Designing a minibinder against the flagellar protein FlgN

A lone phenylalanine stands among the leucines and tyrosines of a largely helical site on our target, the flagellar protein FlgN from Bacillaceae. Every structure and binding outcome here comes from prediction, with nothing measured.

The target sequence is: MKSEKLIDTLNKLLALHQSLHKLGTQKTEVIKKGDIEALSSILKDENKHVMAINKLEEERKQQVMRLVSGHAIKGDEPTLTDVIEGLSSEEADKLVSLRDQLYTQLEELKSINTLNQELVYSSLQFVNYSLDLLMPRTQNMNYNKPTNKGQAEPVKRSVFDSKA

The starting binder, 84 residues long, is: QRVRVRRRHGTGGLSMSAETRAFMRLQLKFAEIIRKKPDHGSDRERYKIIKELEKYREQVEEALEIIEEQDEIFEFVRERLLVI

A model of the two together, with the target as the first chain:
């Protein structure tokens, strides 16, 4: 009824977060495989989802502002809770349900992002370690430009592996 | 209102899942194989492997930036839902 557009926007937000979670699980497998082309494709799709979420969040803010127009607001901006307080119990129940579902989805997204962050950080350590094994120590961080002939012997590691 | 979230508890500030630990062991095993084979072929082949690893590092760094950006957005949205 009065909250019909807001309910529609929240349903769209929920669907986008569910789709983003699917991309997150796909990203986990791609990171483990080291498939840089698939990873790049997933990152582009994730960016599109974030852009759509930002647009829908702006719509949600405007819809909330219209629904609470003329009511006292507790903070700087009206919230979903402010709208719920002004609605019939039936409309309020729908909005509370959508809020709870979206909150649950956000928790699942945080969990998959934590796992992916761990895997990405581990992958970065692996790549840096592998590059250190393959690159001469005396050369610059920019190995793409070998200093001398590029046939230098493998660089000895700095600590105890540094040998005469 | 508080929402009870299952949090990771880490000793020393780092708690890794069993899946992540298994992944790290596999990576270290491959690095040891590379290290034990000092004959990496010609300089051309070694340079080619370095280039592939640098491409991979670039993508992994981009993935980390996006993950961090997403975490900020999720936290912002969650706070607006939970301001009750």
């Amino acid at each position: 009824m009065k909250s019909e557009k807001l309910i529609d926007t929240l349903n769209k937000l929920l669907a986008l977060h569910q789709s983003l979670h699917k991309l997150g699980t796909q990203k986990t497998e791609v990171i483990k495989k080291g498939d840089i082309e698939a990873l790049s494709s997933i990152l582009k799709d994730e960016n599109k989802h974030v852009m759509a979420i930002n647009k829908l969040e702006e719509e949600r803010k405007q819809q909330v502002m219209r629904l609470v127009s003329g009511h006292a607001i507790k903070g700087d901006e009206p919230t979903l809770t402010d709208v719920i307080e002004g609605l019939s119990s039936e409309e309020a129940d729908k909005l509370v349900s959508l809020r709870d579902q979206l909150y649950t989805q956000l928790e699942e997204l945080k969990s998959i992002n934590t796992l992916n962050q761990e895997l990405v950080y581990s992958s970065l350590q692996f790549v840096n370690y592998s590059l250190d094994l393959l690159m001469p120590r005396t050369q610059n961080m920019n190995y793409n430009k070998p200093t001398n002939k590029g046939q230098a012997e493998p660089v000895k590691r700095s600590v105890f592996d540094s040998k005469a | 209102q508080r929402v009870r979230v299952r949090r990771r508890h880490g000793t020393g500030g780092l708690s890794m899942s069993a899946e992540t630990r298994a992944f790290m062991r596999l990576q270290l095993k491959f690095a040891e194989i590379i290290r034990k084979k000092p004959d990496h072929g010609s300089d051309r082949e070694r340079y080619k492997i370095i280039k592939e690893l640098e491409k991979y590092r670039e993508q992994v760094e981009e993935a980390l930036e996006i993950i961090e950006e997403q975490d900020e957005i999720f936290e912002f949205v969650r706070e607006r839902l939970l301001v009750i």

That phenylalanine, target Phe126, meets the binder's second helix, while the long third helix runs from target Leu134 to Arg99. Each round mutates the best design so far, and mutations carry forward only when they improve predicted binding.

Round 1. The Ile50→Val + Leu53→Lys + Arg80→Tyr mutant should bind far less avidly than the starting design. Val50 loses target Met135, Lys53 brings a charge against target Val127, Leu131 and Leu134, and position 80 stays marginal. The binder shifts. Burying lysine among hydrophobic groups is a plausible cost, though the mutations are not tested separately.

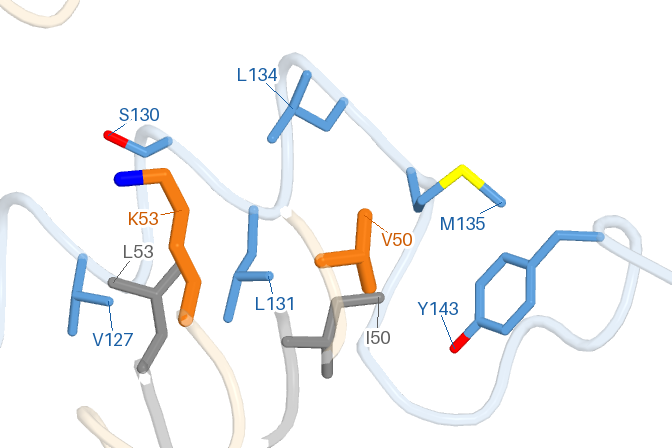
Leu53→Lys and Ile50→Val near target Val127, Leu131, Leu134 and Met135, with old side chains gray, new ones orange and target residues blue. Throughout, dashed lines are the polar contacts of just the one model drawn; the text follows the consensus of the predictions, so the two can differ.

Round 2. The Val3→Ile + Val77→Ala variant is predicted to bind much like the starting design. Position 3 has no lasting contact either way. In the third helix, Val77 rests on target Glu57 and Leu106, whereas alanine only grazes Leu106, so this packing appears dispensable.

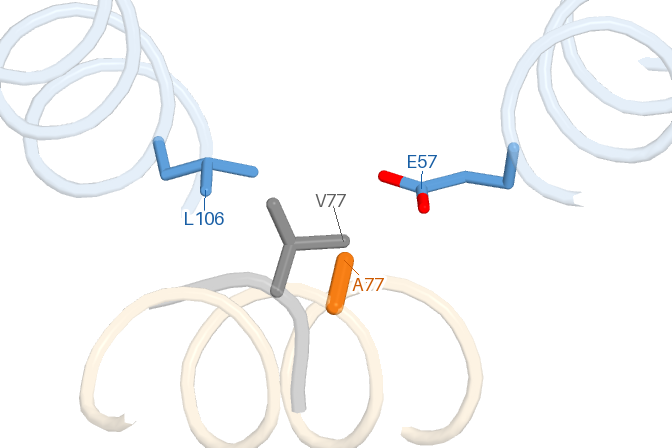
Val77→Ala beside target Glu57 and Leu106.

Round 3. The prediction for Arg35→Ile + Arg46→Leu is essentially unaltered binding. Ile35 keeps target Leu133 and adds Ser130 and Leu134. Leu46 touches target Leu134 and Thr138 but cannot make arginine's hydrogen bond to the Leu134 backbone. Extra packing may offset the lost bond.

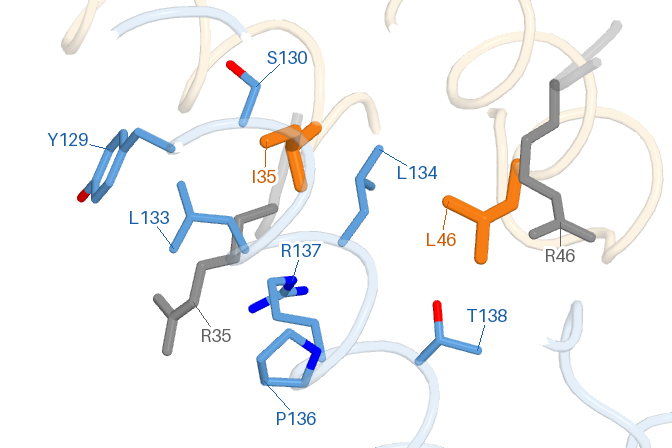
Arg35→Ile and Arg46→Leu near target Ser130, Leu133, Leu134 and Thr138.

Round 4. Adding Arg46→Ala + Leu81→Lys should make binding weaker. Ala46 gives up both the hydrogen bond and the packing at target Leu134, while Lys81 leaves target Arg99 and Leu102. The binder shifts, perhaps because both ends of its third helix lose their hold together.

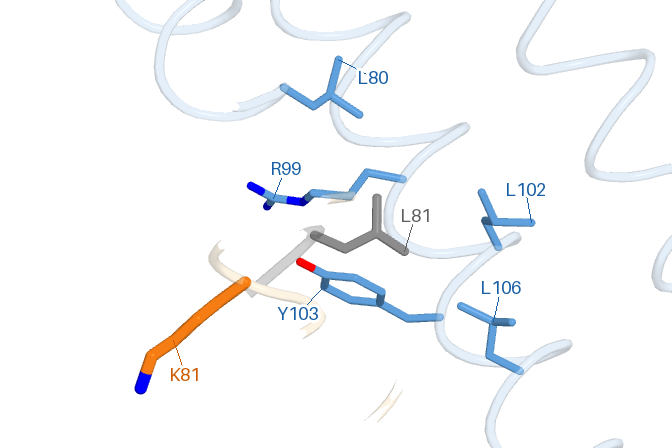
Leu81→Lys near target Arg99, Leu102 and Tyr103.

Round 5. Predicted binding strength for Ile67→Gly + Phe74→Val is higher than for the starting design. Both mutations remove bulk from the third helix. Ile67 lies against target Lys27, Asn113, Asn116 and Gln117, whereas glycine makes a backbone hydrogen bond to Asn113. Val74 keeps target Leu106 and Leu109 but releases His17 and Leu20. Smaller residues may let the helix settle more closely, as new packing of binder Ala63 on target Val120 and binder Arg57 on target Leu131 suggests. Both mutations carry forward.

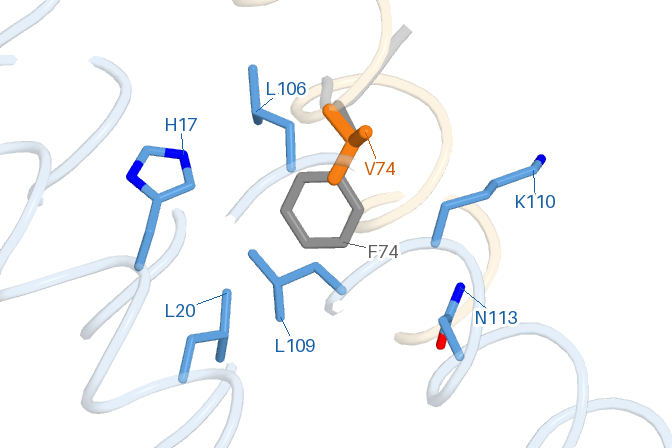
Phe74→Val among target His17, Leu20, Leu106 and Leu109.

Round 6. Gly13→Ala + Leu81→Phe: no appreciable change in predicted binding. Loop position 13 stays out of the interface. Phe81 leaves target Arg99 and Leu102 for Arg60, Val64, Thr79 and Leu80, forming a backbone hydrogen bond with the last. Trading one patch for another seems to bring no net gain.

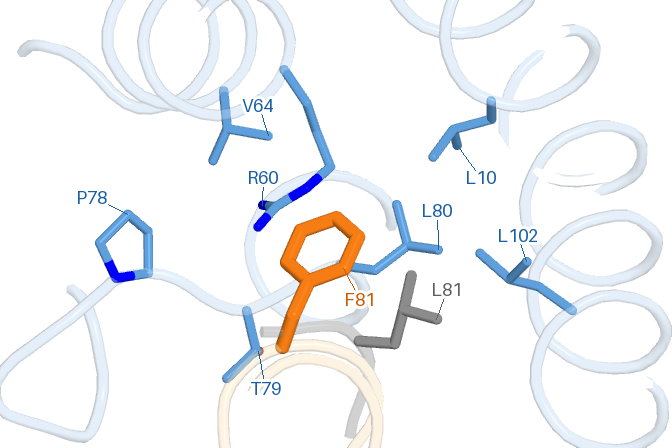
Leu81→Phe near target Arg60, Val64, Thr79 and Leu80.

Round 7. The Thr20→Gly + Leu81→Phe mutant should bind about as well as the best design so far. Phe81 repeats its move. In the second helix, Gly20 loses threonine's hydrogen bond to target Glu118 and most of its contact with Leu119. Comparison with round 6 suggests that these contribute little.

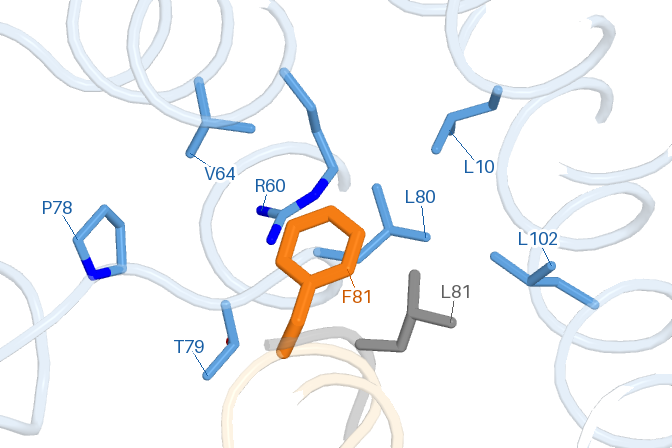
Leu81→Phe with target Arg60, Val64, Leu80 and Leu102.

Round 8. The Glu61→Asp + Leu64→Met variant is computed to bind much like the best design so far. Either acid at position 61 only brushes target Leu124. Methionine, hydrophobic like leucine, preserves the packing on target Val120 and Tyr121, and the backbone hydrogen bond to target Gln117 remains.

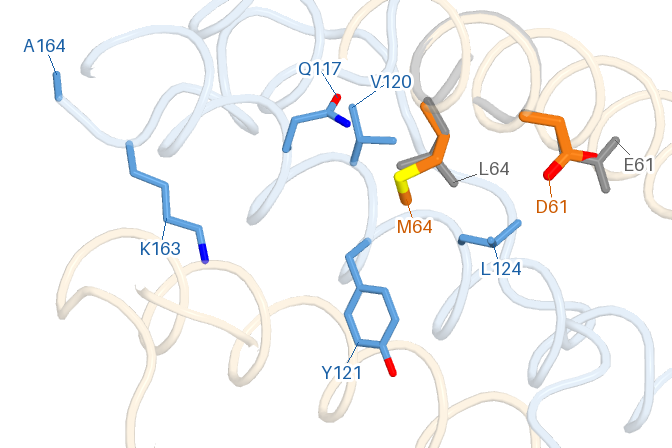
Leu64→Met and Glu61→Asp beside target Gln117, Val120, Tyr121 and Leu124.

Round 9. The prediction for Gln27→Val + Arg78→Ile is impaired binding. Gln27 hydrogen bonds to target Ser122 and Ser123 and leans on Phe126, while valine merely skims Ser130. Ile78 keeps target Tyr103 and adds Leu106, but forfeits the salt bridge to Glu107. As the binder shifts, its Glu19 also loses a salt bridge to target Lys32. Either swap of a polar side chain for a hydrophobic one could be responsible.

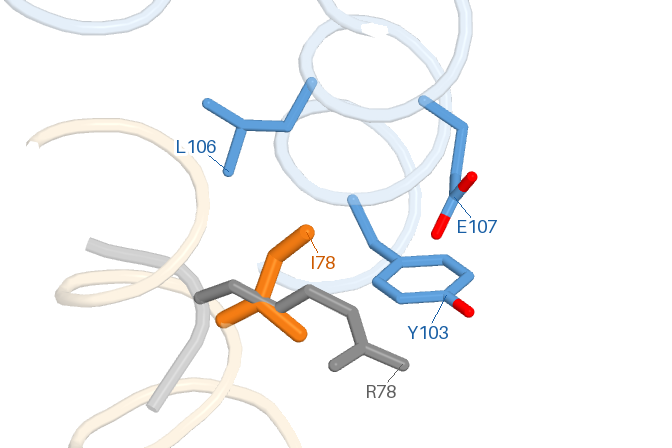
Arg78→Ile beside target Tyr103, Leu106 and Glu107.

Round 10. Adding Thr20→Ser + Lys55→Leu + Glu61→Phe should make little difference to binding. Serine retains a hydroxyl and the hydrogen bond to target Glu118. Leu55 has less contact with target Ile36 than lysine has, while Phe61 gains packing on target Leu124. These small changes may cancel.

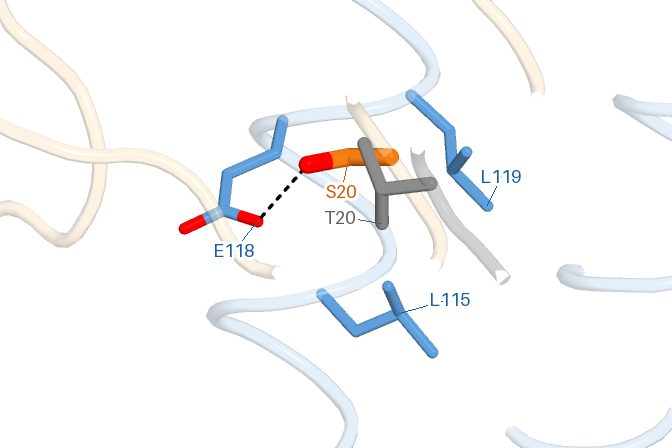
Thr20→Ser near target Leu115, Glu118 and Leu119.

Round 11. Modelled binding strength for Arg2→Met + Arg46→Lys + Glu52→Met is about level with the best design so far. Position 2 makes no stable contact, and position 52 stays at the fringe of target Ile36. Lys46 still lies against target Leu134 without bonding to its backbone, which suggests that this hydrogen bond is optional.

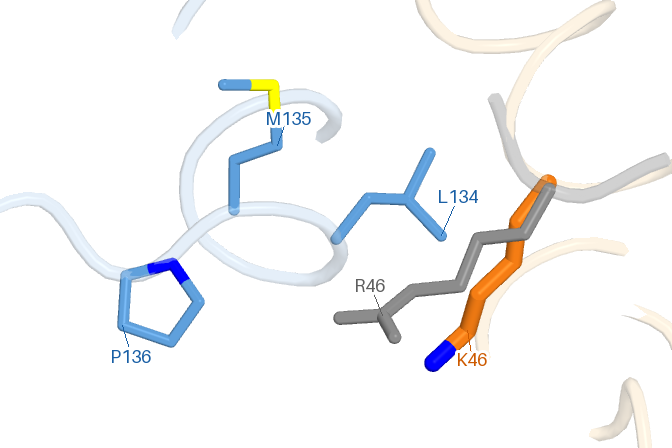
Arg46→Lys beside target Leu134, Met135 and Pro136.

Round 12. Phe30→Arg + Pro38→Ala + Tyr56→Leu: a better predicted binder. Where Phe30 has no steady partner, arginine reaches from the second helix to hydrogen bond with the backbone of target Lys32. Ala38 scarcely meets target Leu134, though alanine generally suits a helix better than proline. Leu56 keeps the hydrophobic target residues Ile36 and Val127 while releasing Gly34 and Ser123. Binder Gln27 loses its hydrogen bonds to both target serines, so those bonds alone may not explain round 9. The credit cannot be divided, and all three mutations carry forward.

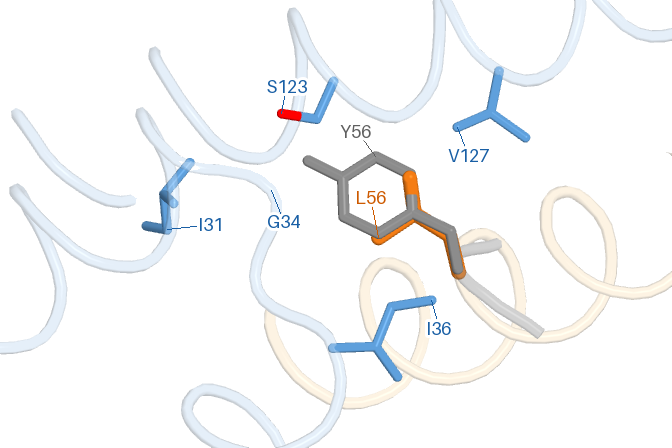
Tyr56→Leu among target Gly34, Ile36, Ser123 and Val127.

Round 13. The Leu53→Glu + Arg78→Asn mutant should bind far less avidly than the best design so far. Leu53 sits on target Ser130 and Leu131, and glutamate instead puts a charge against Leu131 and Leu134. Asn78 loses the salt bridge to target Glu107, and the binder shifts. As in rounds 1 and 9, a charge in the hydrophobic patch and a broken ion pair are both plausible costs.

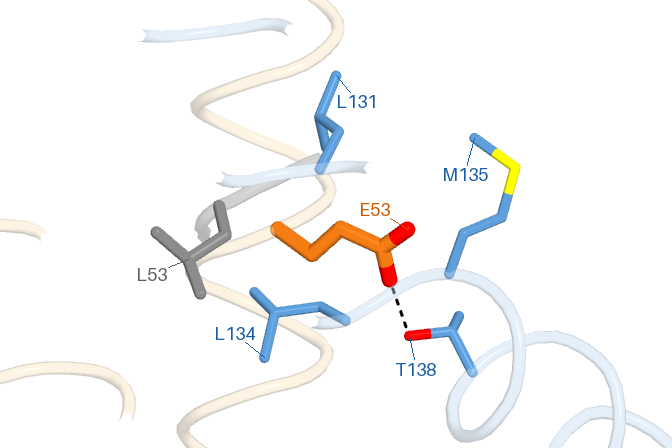
Leu53→Glu near target Leu131 and Leu134, with the old binder laid onto the new pose.

Round 14. The Arg2→Thr + Ser17→Arg + Gln59→Asn variant is expected to bind much like the best design so far. Position 2 remains unengaged. Loop residue 17 exchanges a hydrogen bond to target Glu118 for bonds to Ser111 and packing on Leu115. Gln59 rests on target Ser40, whereas asparagine hydrogen bonds to it and touches Ile36 and Leu39. The contacts do not explain why these additions bring no gain.

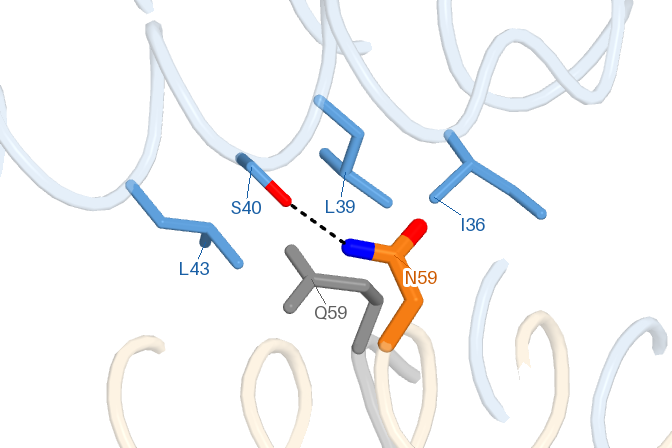
Gln59→Asn beside target Ile36, Leu39 and Ser40.

Round 15. The prediction for Phe76→Leu + Val77→Leu + Arg80→Thr is roughly unaltered binding. Positions 76 and 77 both release target Glu57, though Leu77 keeps Leu106 and reaches His17. Thr80 removes a salt bridge to target Glu77, but also a likely repulsion from target Arg60, so gains and losses may balance.

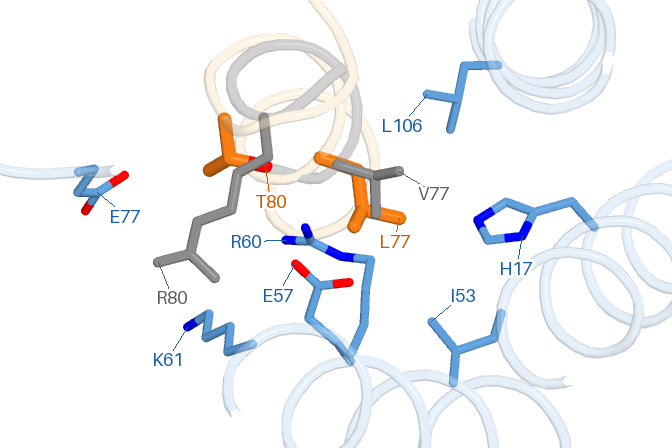
Val77→Leu and Arg80→Thr near target His17, Glu57, Arg60, Glu77 and Leu106.

Round 16. Adding Arg46→Leu + Ile50→Thr + Leu81→Gln should leave binding about the same. Positions 46 and 50 move from the patch around target Leu134 to Arg137 and Thr138, respectively, and Gln81 lets go of target Arg99 and Leu102. The shifted binder may compensate, since its Ile34 now covers target Leu134 and its backbone hydrogen bonds to target Arg137.

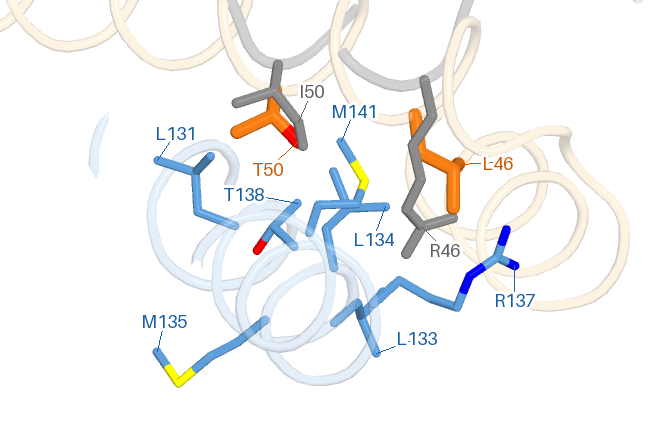
Arg46→Leu and Ile50→Thr near target Leu134, Met135, Arg137 and Thr138.

Round 17. Computed binding strength for Phe23→Val + Leu28→Met is lower than for the best design so far. Phe23 spans target Ile31, Lys32, Leu119 and Ser122, but valine reaches only Lys32 and Leu119. Binder Arg30 loses its hydrogen bond, although binder Gln27 regains its bonds to the target serines. Position 28 has no lasting contact either way, making the missing ring the likelier cause.

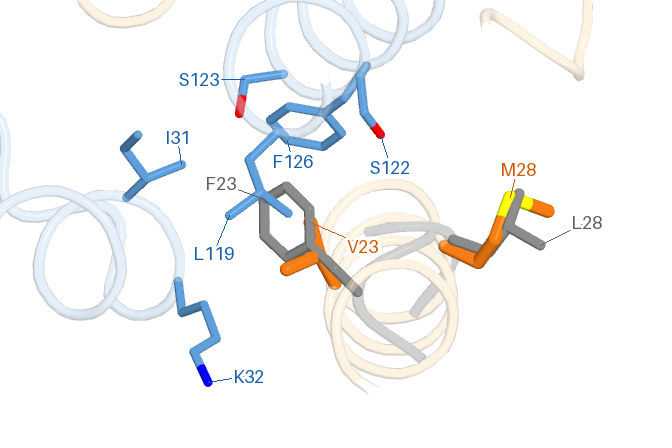
Phe23→Val and Leu28→Met with target Ile31, Lys32, Leu119 and Ser122.

Round 18. Asp43→Pro + Glu68→Ser: no real change in expected binding. Position 68 only grazes target Gln117 before and after. Position 43 lies outside the interface near the start of the third helix, where proline is usually easiest to accommodate.

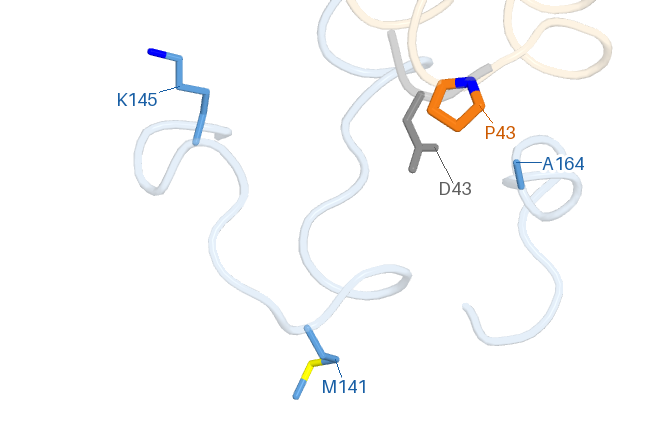
Asp43→Pro with target Met141, Lys145 and Ala164.

The best design overall comes from round 12 and carries Phe30→Arg + Pro38→Ala + Tyr56→Leu + Ile67→Gly + Phe74→Val. It is predicted to bind far better than the starting design, and its interface is modelled with confidence.

Its sequence is: QRVRVRRRHGTGGLSMSAETRAFMRLQLKRAEIIRKKADHGSDRERYKIIKELEKLREQVEEALEIGEEQDEIVEFVRERLLVI

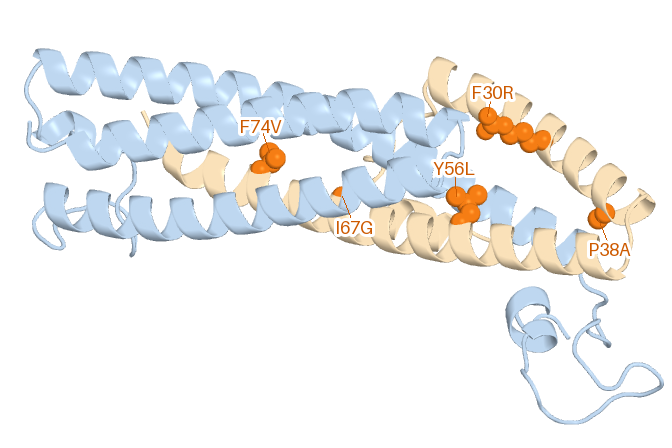
The whole final complex, with the target pale blue, the binder pale orange and side chains that differ from the start as orange spheres.

Against FlgN, the predictions favor a long helix with a hydrophobic face of modest bulk. Binder Leu53, Leu56, Val60 and Leu64 follow the target surface from Leu131 to Val120, with methionine also accepted at 64. Further along, glycine at binder position 67 and valine at 74 are favored as a pair over larger residues, and binder Arg78 supplies a positive partner for target Glu107. On the second helix, the predictions favor a large ring at 23, bridging target Ile31 and Leu119, and arginine at 30 with alanine at 38, both tested only alongside Leu56.

The changes to avoid, each inferred from combined mutations, are a charge of either sign at binder position 53, loss of the positive charge at 78, valine at 23 or 27, and stripping the contacts from 46 and 81 together. Binder positions 20, 59, 61 and 77 appear tolerant, and added contacts do not by themselves ensure tighter predicted binding.